# Nanobody design against a Streptomyces helicase associated domain-containing protein

Target sequence: MFLRTRVLLPDSEIWLTGYNTLRTWVREHGHARVPSDTTVKSGDDDGTYGLGAWVSEQRRAFKAGTLKAWRVDLLNEVGMVWSVTRGSGGT

Starting nanobody (VHH), numbered sequentially along its chain: QVQLQESGGGLVQAGGSLRLSCAASGSLDSNDETTWYRQAPGKQREWVATMVSEYVMVYASSVEGRFTLSRDNAKNTVYLQMNSLKPEDTAVYYCNLDRNGVHYWGQGTQVTVSS

The predicted pose of the binder on its target:
């Protein structure tokens, strides 16, 4: 059994983990309409990253006016979708 | 309690270079975020670049590849090296320090790029 010491990363480096995960997802899917329950593999075998939840958190922070301006700008550059409508399923 | 002073602005021809400085009145913490914004007359303030940590920088797409952030911890100063300047880079440039959610601002430095 291996114990890992947890290291507290700076808040914005933690944030950039989510942002970089989104960039990769957008590169693979061609858009930023991430389903809310989306998870992606994080690193090797044991971790997953809750990308859908992370994106939803950014939308909430944006609506509340609490999302840092440089984060808004960075998300806009990858085509972030700030407002989503459930049930628009035409295809 | 941090005071910031921007410097290094001026008039330069298109294609030229300037280096802006943001000098802090005290030591920079490892978690400090230093952001450059710019504002041209009649326009909203625009994000330019953020030093997220000593080793991690993010740039607006309009300046990526032309502008470079660096810091000198001995001088408590963050630099913005601006190369290949264009007339649309003309603005007052502001430095912001975000320390644990508390924001400190400089008074700005004018950059004017003539064609």
């Amino acid at each position: 059994m291996f114990l890992r010491t947890r290291v507290l990363l700076p808040d914005s480096e933690i944030w950039l983990t989510g942002y970089n995960t989104l960039r990769t997802w957008v590169r693979e899917h061609g858009h930023a309409r991430v389903p809310s329950d989306t998870t992606v593999k994080s690193g090797d075998d044991d971790g997953t990253y809750g990308l859908g939840a992370w994106v939803s958190e950014q939308r909430r922070a944006f609506k509340a006016g609490t999302l840092k301006a440089w984060r808004v700008d960075l998300l806009n550059e990858v085509g972030m979708v700030w407002s989503v409508t459930r049930g628009s399923g035409g295809t | 309690q941090v005071q910031l002073q921007e410097s290094g602005g001026g008039l330069v021809q298109a294609g030229g270079s300037l280096r802006l400085s943001c000098a802090a009145s005290g030591s920079l913490d490892s978690n400090d975020e230093t952001t450059w914004y710019r504002q041209a007359p009649g326009k909203q303030r625009e994000w330019v670049a953020t030093m997220v940590s000593e080793y991690v920088m993010v740039y607006a797409s309009s300046v990526e590849g032309r502008f470079t952030l660096s810091r000198d911890n001995a001088k408590n100063t963050v630099y913005l090296q601006m190369n290949s300047l264009k007339p649309e880079d003309t603005a007052v440039y502001y430095c912001n320090l975000d320390r644990n959610g508390v924001h400190y601002w400089g008074q700005g430095t004018q950059v004017t790029v003539s064609s």

The site on this Streptomyces helicase associated domain-containing protein lay mainly on two helical stretches. One carried Ser12, Glu13 and Leu16, and the other Trp70, Asp73, Leu74 and Glu77, with Lys68 in an adjoining loop. All structures and outcomes described here were computed, not measured.

In the starting design, the binder's Glu33, Trp47, Thr50, Val52 and Val58 gathered around target Trp70. Binder Glu33 and Asp98 formed salt bridges with target Lys68, while binder Ser53 hydrogen-bonded to target Glu13. Each design was made from, and compared with, the best one so far, called the parent sequence.

## The surface facing Trp70

With T50S, predicted affinity fell below that of the parent sequence. The binder's Thr50, in CDR2, had packed against target Trp70, whereas the serine design had no reliable docking arrangement. Serine keeps threonine's hydroxyl but lacks its methyl group, which suggested that nonpolar contact with the indole ring mattered here. The mutation was dropped.

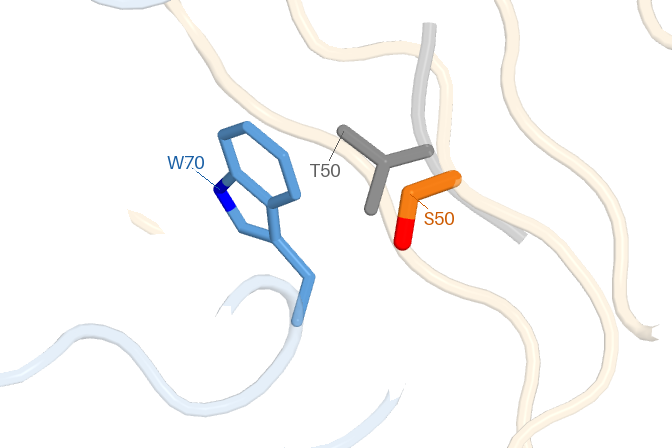
T50S is shown beside target Trp70, with the old side chain in gray, the new one in orange and the target in blue. Only one of the repeated predictions is pictured each time, with dashes for its possible hydrogen bonds; the discussion ignores those that don't recur across predictions.

Per the model, T50R/V58K/Y59M/D98W probably impaired recognition severely, and it was set aside. Binder Thr50 and Val58 had rested on target Trp70, Tyr59 had grazed target Glu77, and Asp98 had paired with target Lys68. The new design could not be placed with confidence. Long, positively charged side chains may have been hard to bury beside the tryptophan, although no single mutation could be blamed.

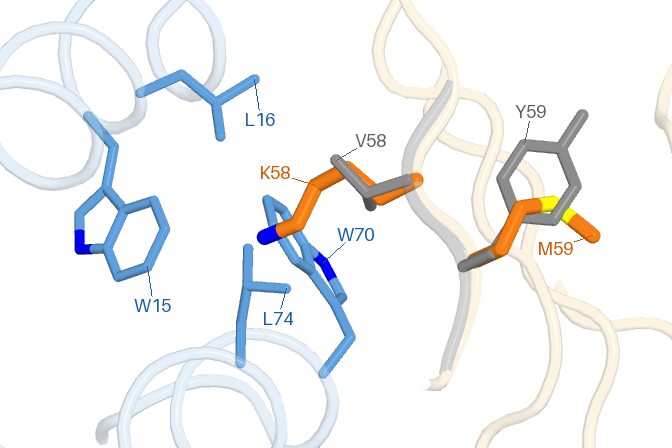
V58K and Y59M are overlaid on the parent's pose, with target Trp15, Leu16, Trp70 and Leu74.

## The edge near Pro10 and Glu13

Checked in silico, N31L looked like a wash. The binder's Asn31, in CDR1, had packed against target Pro10, and leucine did the same. Exchanging an amide for a hydrocarbon of similar size apparently offered little at this edge of the site, so the parent sequence stayed unchanged.

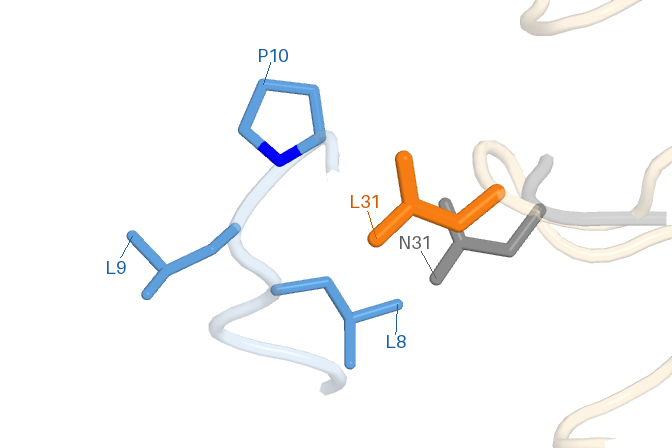
N31L is shown with target Leu8, Leu9 and Pro10.

For Y55R, predicted affinity improved over the parent sequence. The binder's Tyr55, in CDR2, had made no consistent contact, and arginine only brushed target Glu13. So light a contact did not fully explain the gain, though a positive charge near that glutamate was plausibly helpful. This design became the parent sequence.

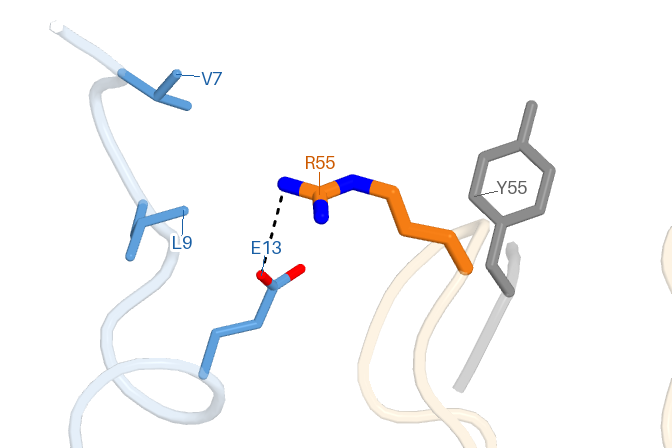
Y55R is shown with target Val7, Leu9 and Glu13.

## The hydrophobic patch and its polar border

The model indicated that E33D/S53A/V58I/D98T probably weakened recognition greatly, and the design was discarded. Binder Glu33 had hydrogen-bonded to target Ser12 and Trp70 and, like Asp98, had paired with target Lys68. Binder Ser53 had bonded to target Glu13, while Val58 now lay against target Leu16, Trp70 and Leu74. No dependable pose remained. Shortening one carboxylate side chain, removing another and losing a hydroxyl could all have cost polar bonds, but their effects were not separable from the change at position 58.

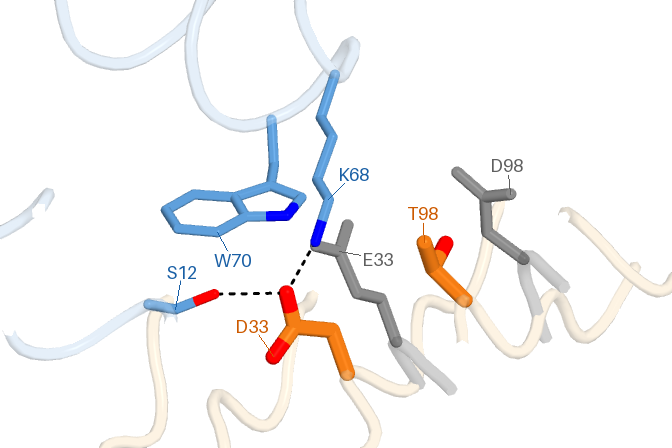
E33D and D98T are shown with target Ser12, Lys68 and Trp70.

V58L looked like a major downgrade in silico and was not kept. Where binder Val58 had packed on target Leu16, Trp70 and Leu74, leucine retained only Trp70. Binder Val52 also lost target Leu16, and Ser61 lost its backbone hydrogen bond to target Glu77. Leucine is longer and branches farther from the backbone, so it may have disturbed the fit of the surrounding surface.

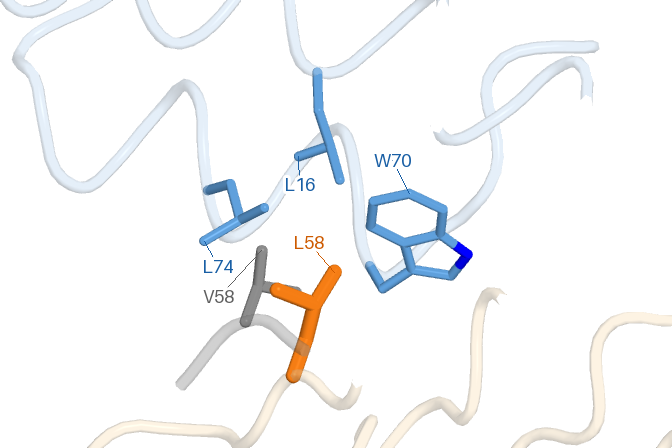
V58L is shown with target Leu16, Trp70 and Leu74.

Predicted affinity dropped sharply with N31L/E33I/T50Y/V52M, leaving the parent sequence in place. Binder Asn31 had been only lightly touching target Pro10, but Glu33 had bonded to target Ser12, Lys68 and Trp70. Binder Thr50 and Val52 had both packed on that tryptophan, with Val52 also reaching target Ser12 and Leu16. The design yielded no convincing complex, possibly because it removed a carboxylate while crowding larger side chains into the center.

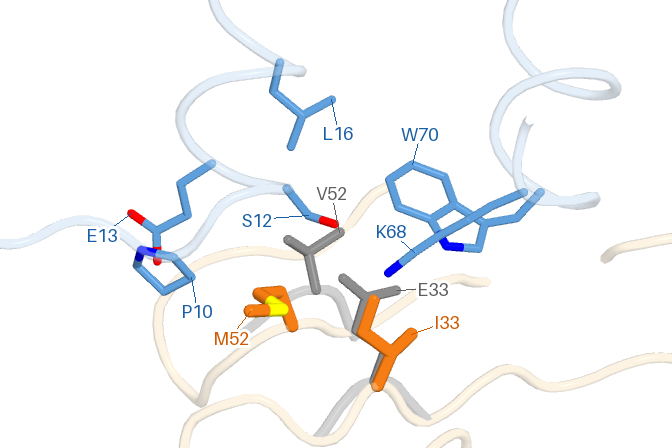
V52M and E33I are overlaid on the parent's pose, with target Pro10, Ser12, Glu13, Leu16, Lys68 and Trp70.

According to the model, V58G probably did serious harm to recognition, and it too was dropped. Glycine removed the binder side chain that had filled the space among target Leu16, Trp70 and Leu74, and the docking became uncertain. An unfilled hydrophobic gap and a looser backbone were both plausible causes.

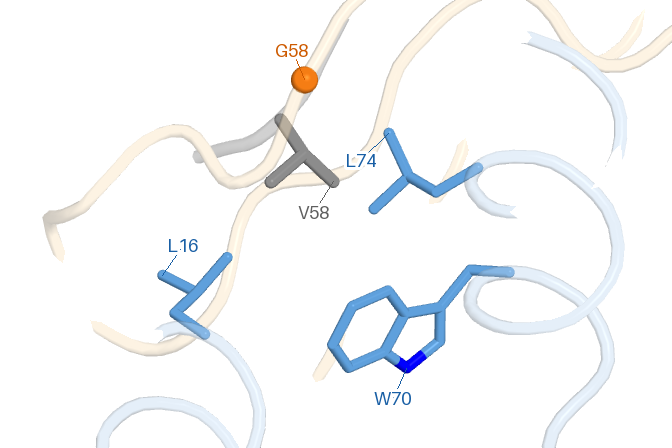
V58G is shown with target Leu16, Trp70 and Leu74.

Evaluated in silico, V58I looked like a downgrade. Isoleucine kept valine's contact with target Trp70 but not those with Leu16 and Leu74, and new packing of binder Asn31 on target Pro10 evidently did not compensate. The penalty was smaller than for leucine, perhaps because isoleucine shares valine's branching close to the backbone. With larger and smaller replacements both faring worse, the position appeared closely fitted to valine, which was retained.

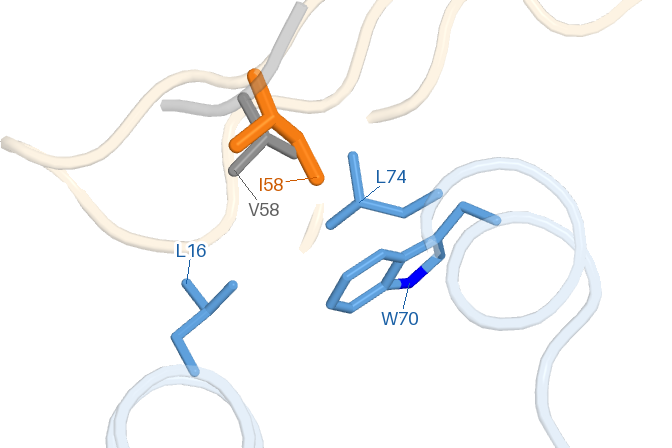
V58I is shown with target Leu16, Trp70 and Leu74.

For N31L/E33L/T35L/T50I, predicted affinity was far below that of the parent sequence, and none of the mutations was carried forward. Binder Asn31 and Thr35 had made only glancing contacts, with target Pro10 and Trp70 respectively. Binder Thr50 had packed on Trp70, and Glu33 had supplied polar bonds around it. No trustworthy pose emerged. The added hydrophobic surface could not replace those bonds, though this design did not isolate their contribution.

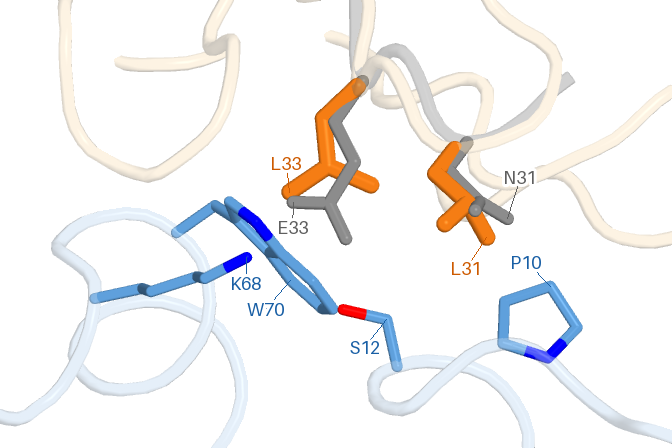
E33L and N31L are overlaid on the parent's pose, with target Pro10, Ser12, Lys68 and Trp70.

## Packing and charge around Trp70, Lys68 and Glu13

Per the model, T50V probably enhanced recognition, and it became the parent sequence. Like threonine, valine packed on target Trp70, but with a methyl group in place of the hydroxyl. Binder Trp47 gained packing on target Ala69 and a hydrogen bond to Asp73, and binder Val52 gained contact with target Glu13. In exchange, Trp47 lost target Leu74, and binder Ser61 lost its backbone bond to target Glu77. The order of valine, then threonine, then serine suggested that the indole favored a compact nonpolar neighbor.

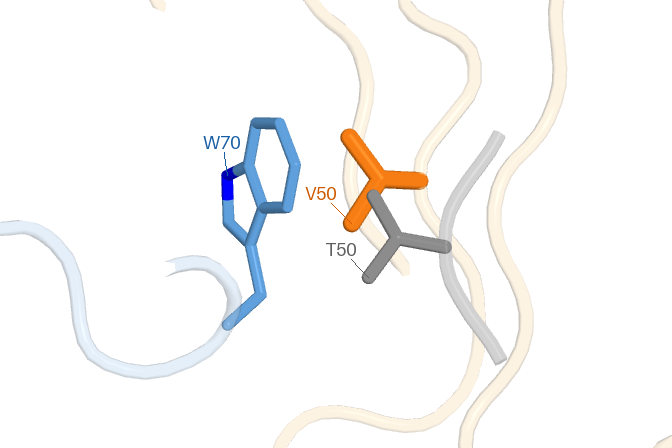
T50V is shown beside target Trp70.

E33V came out of the calculation as a severe downgrade and was rejected. The binder's Glu33, in CDR1, had hydrogen-bonded to target Ser12 and Trp70 and formed a salt bridge with Lys68. Valine can make none of these side-chain bonds, and the design had no well-defined pose. As a lone mutation, it pointed directly to the importance of the glutamate.

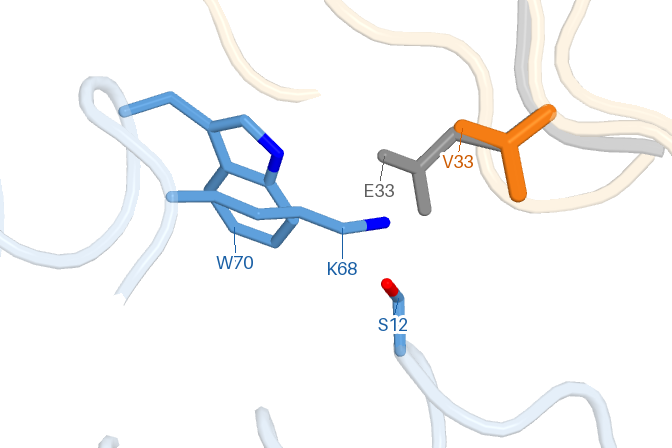
E33V is overlaid on the parent's pose, with target Ser12, Lys68 and Trp70.

With D29Y/V50T/R55Y/V102R, predicted affinity diminished greatly, so the parent sequence stood. Binder positions 29 and 102 had no stable target contact before or after. Arg55 had formed a salt bridge with target Glu13 in the current parent, and tyrosine gave this up. Thr50 still packed on target Trp70, but binder Trp47 traded its contacts with target Ala69 and Asp73 for Leu74, and Val52 lost target Glu13. Reversing both earlier gains was a plausible explanation, although the other mutations could have contributed.

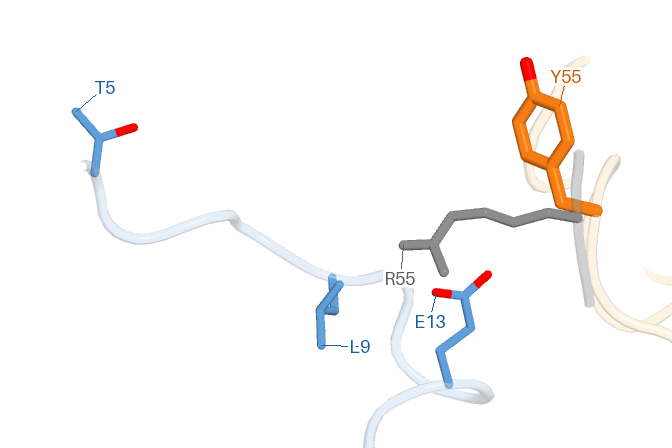
R55Y is shown with target Thr5, Leu9 and Glu13.

The model suggested that E33L probably impaired recognition heavily, and Glu33 was kept. Leucine comes closer to glutamate's size than valine does, yet it likewise could not bond to target Ser12, Trp70 or Lys68, and no credible pose resulted. Together, the two single mutations implied that this binder position needed polar chemistry as well as bulk.

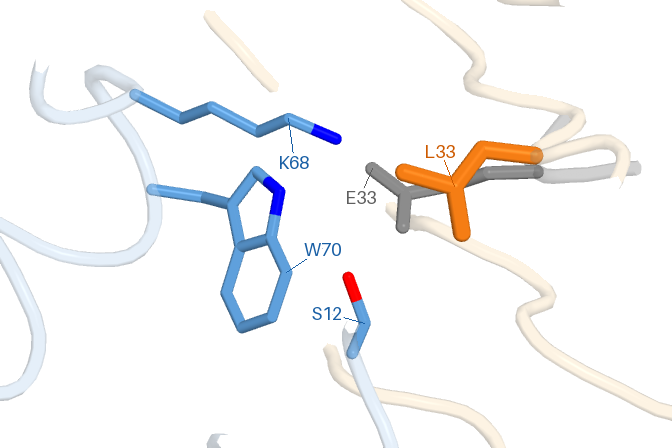
E33L is overlaid on the parent's pose, with target Ser12, Lys68 and Trp70.

Tested computationally, S30G/E33R/S53R/D98N looked like a steep downgrade and was not adopted. Binder Ser30 had skimmed target Pro10, Ser53 had bonded to and packed on target Glu13, and Glu33 and Asp98 had both paired with target Lys68. The design could not be docked reliably. Reversing one negative charge and neutralizing the other may have made the surface repel that lysine, and any attraction between binder Arg53 and target Glu13 was apparently insufficient.

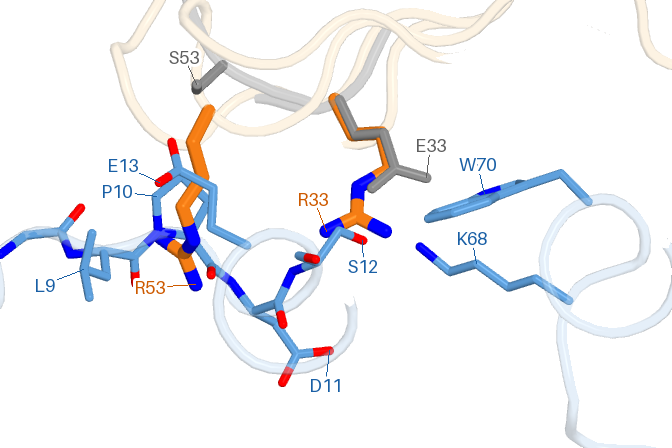
E33R and S53R are overlaid on the parent's pose, with target residues Leu8 through Glu13, Lys68 and Trp70.

For T35I/R55Y/V56G/D98I, predicted affinity rose above that of the parent sequence, and all the mutations were carried forward. Binder Ile35 packed on target Trp70, where threonine had lacked a lasting contact. Tyr55 gave up arginine's salt bridge and only grazed target Arg4 and Glu13. Gly56 exchanged valine's packing on target Glu13 for light contact with Glu13 and Leu16, while Ile98 lost aspartate's bridge to target Lys68 and just reached Trp70.

The pose also shifted. Binder Tyr37 gained a hydrogen bond to target Asp73, and binder Trp47 moved onto target Leu74 and Glu77, losing Ala69, Trp70 and its own hydrogen bond to Asp73. New nonpolar packing and a less bulky CDR2 may have allowed a better fit, but no mutation could be credited alone. Neither lost salt bridge was indispensable in this arrangement.

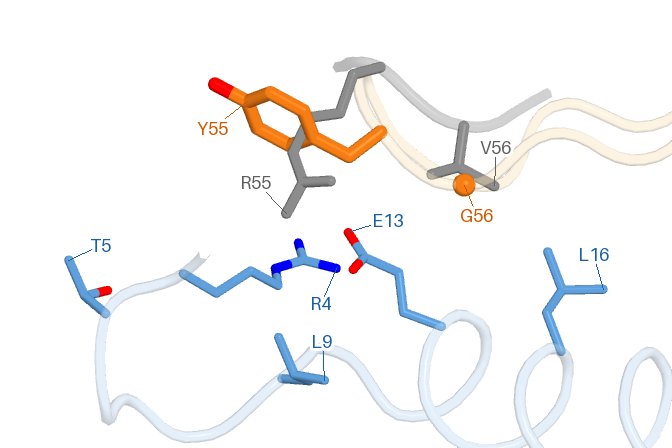
R55Y and V56G are shown with target Arg4, Thr5, Leu9, Glu13 and Leu16.

## The interface as a whole

That last design was the best overall. It differed from the start by T35I/T50V/V56G/D98I, with position 55 back at tyrosine. Its predicted binding was far better than the starting design's, although confidence in the modelled interface was only moderate.

Final sequence: QVQLQESGGGLVQAGGSLRLSCAASGSLDSNDETIWYRQAPGKQREWVAVMVSEYGMVYASSVEGRFTLSRDNAKNTVYLQMNSLKPEDTAVYYCNLIRNGVHYWGQGTQVTVSS

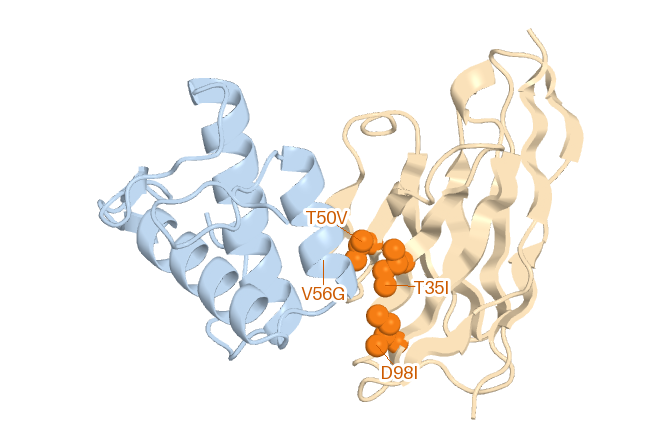
The final complex is shown with the target in pale blue, the binder in pale orange and the side chains that differ from the start as orange spheres.

The predictions favored compact nonpolar side chains around target Trp70 and Leu16. Binder Ile35, Val50 and Val52 covered the tryptophan in the final pose, while Val58 had moved onto target Leu16 and Tyr19. Single mutations supported valine at both 50 and 58, whereas the evidence for Ile35 came only from a combined design.

Among the polar contacts, the predictions most clearly favored binder Glu33, bonded to target Ser12, Trp70 and Lys68. Binder Ser53 held target Glu13, and Tyr59 made a backbone hydrogen bond to target Arg23. The framework contributed as well, with Tyr37 bonded to target Asp73, Trp47 packed on Asp73, Leu74 and Glu77, Ser61 bonded to Glu77, and Glu64 paired with Arg27. These contacts were not tested individually.

Binder positions 31, 55, 56 and 98 appeared more adaptable, depending on the pose. The changes to avoid, by these predictions, were replacing Glu33 with a hydrophobic residue, shrinking position 50 to serine, and enlarging or removing the side chain of Val58.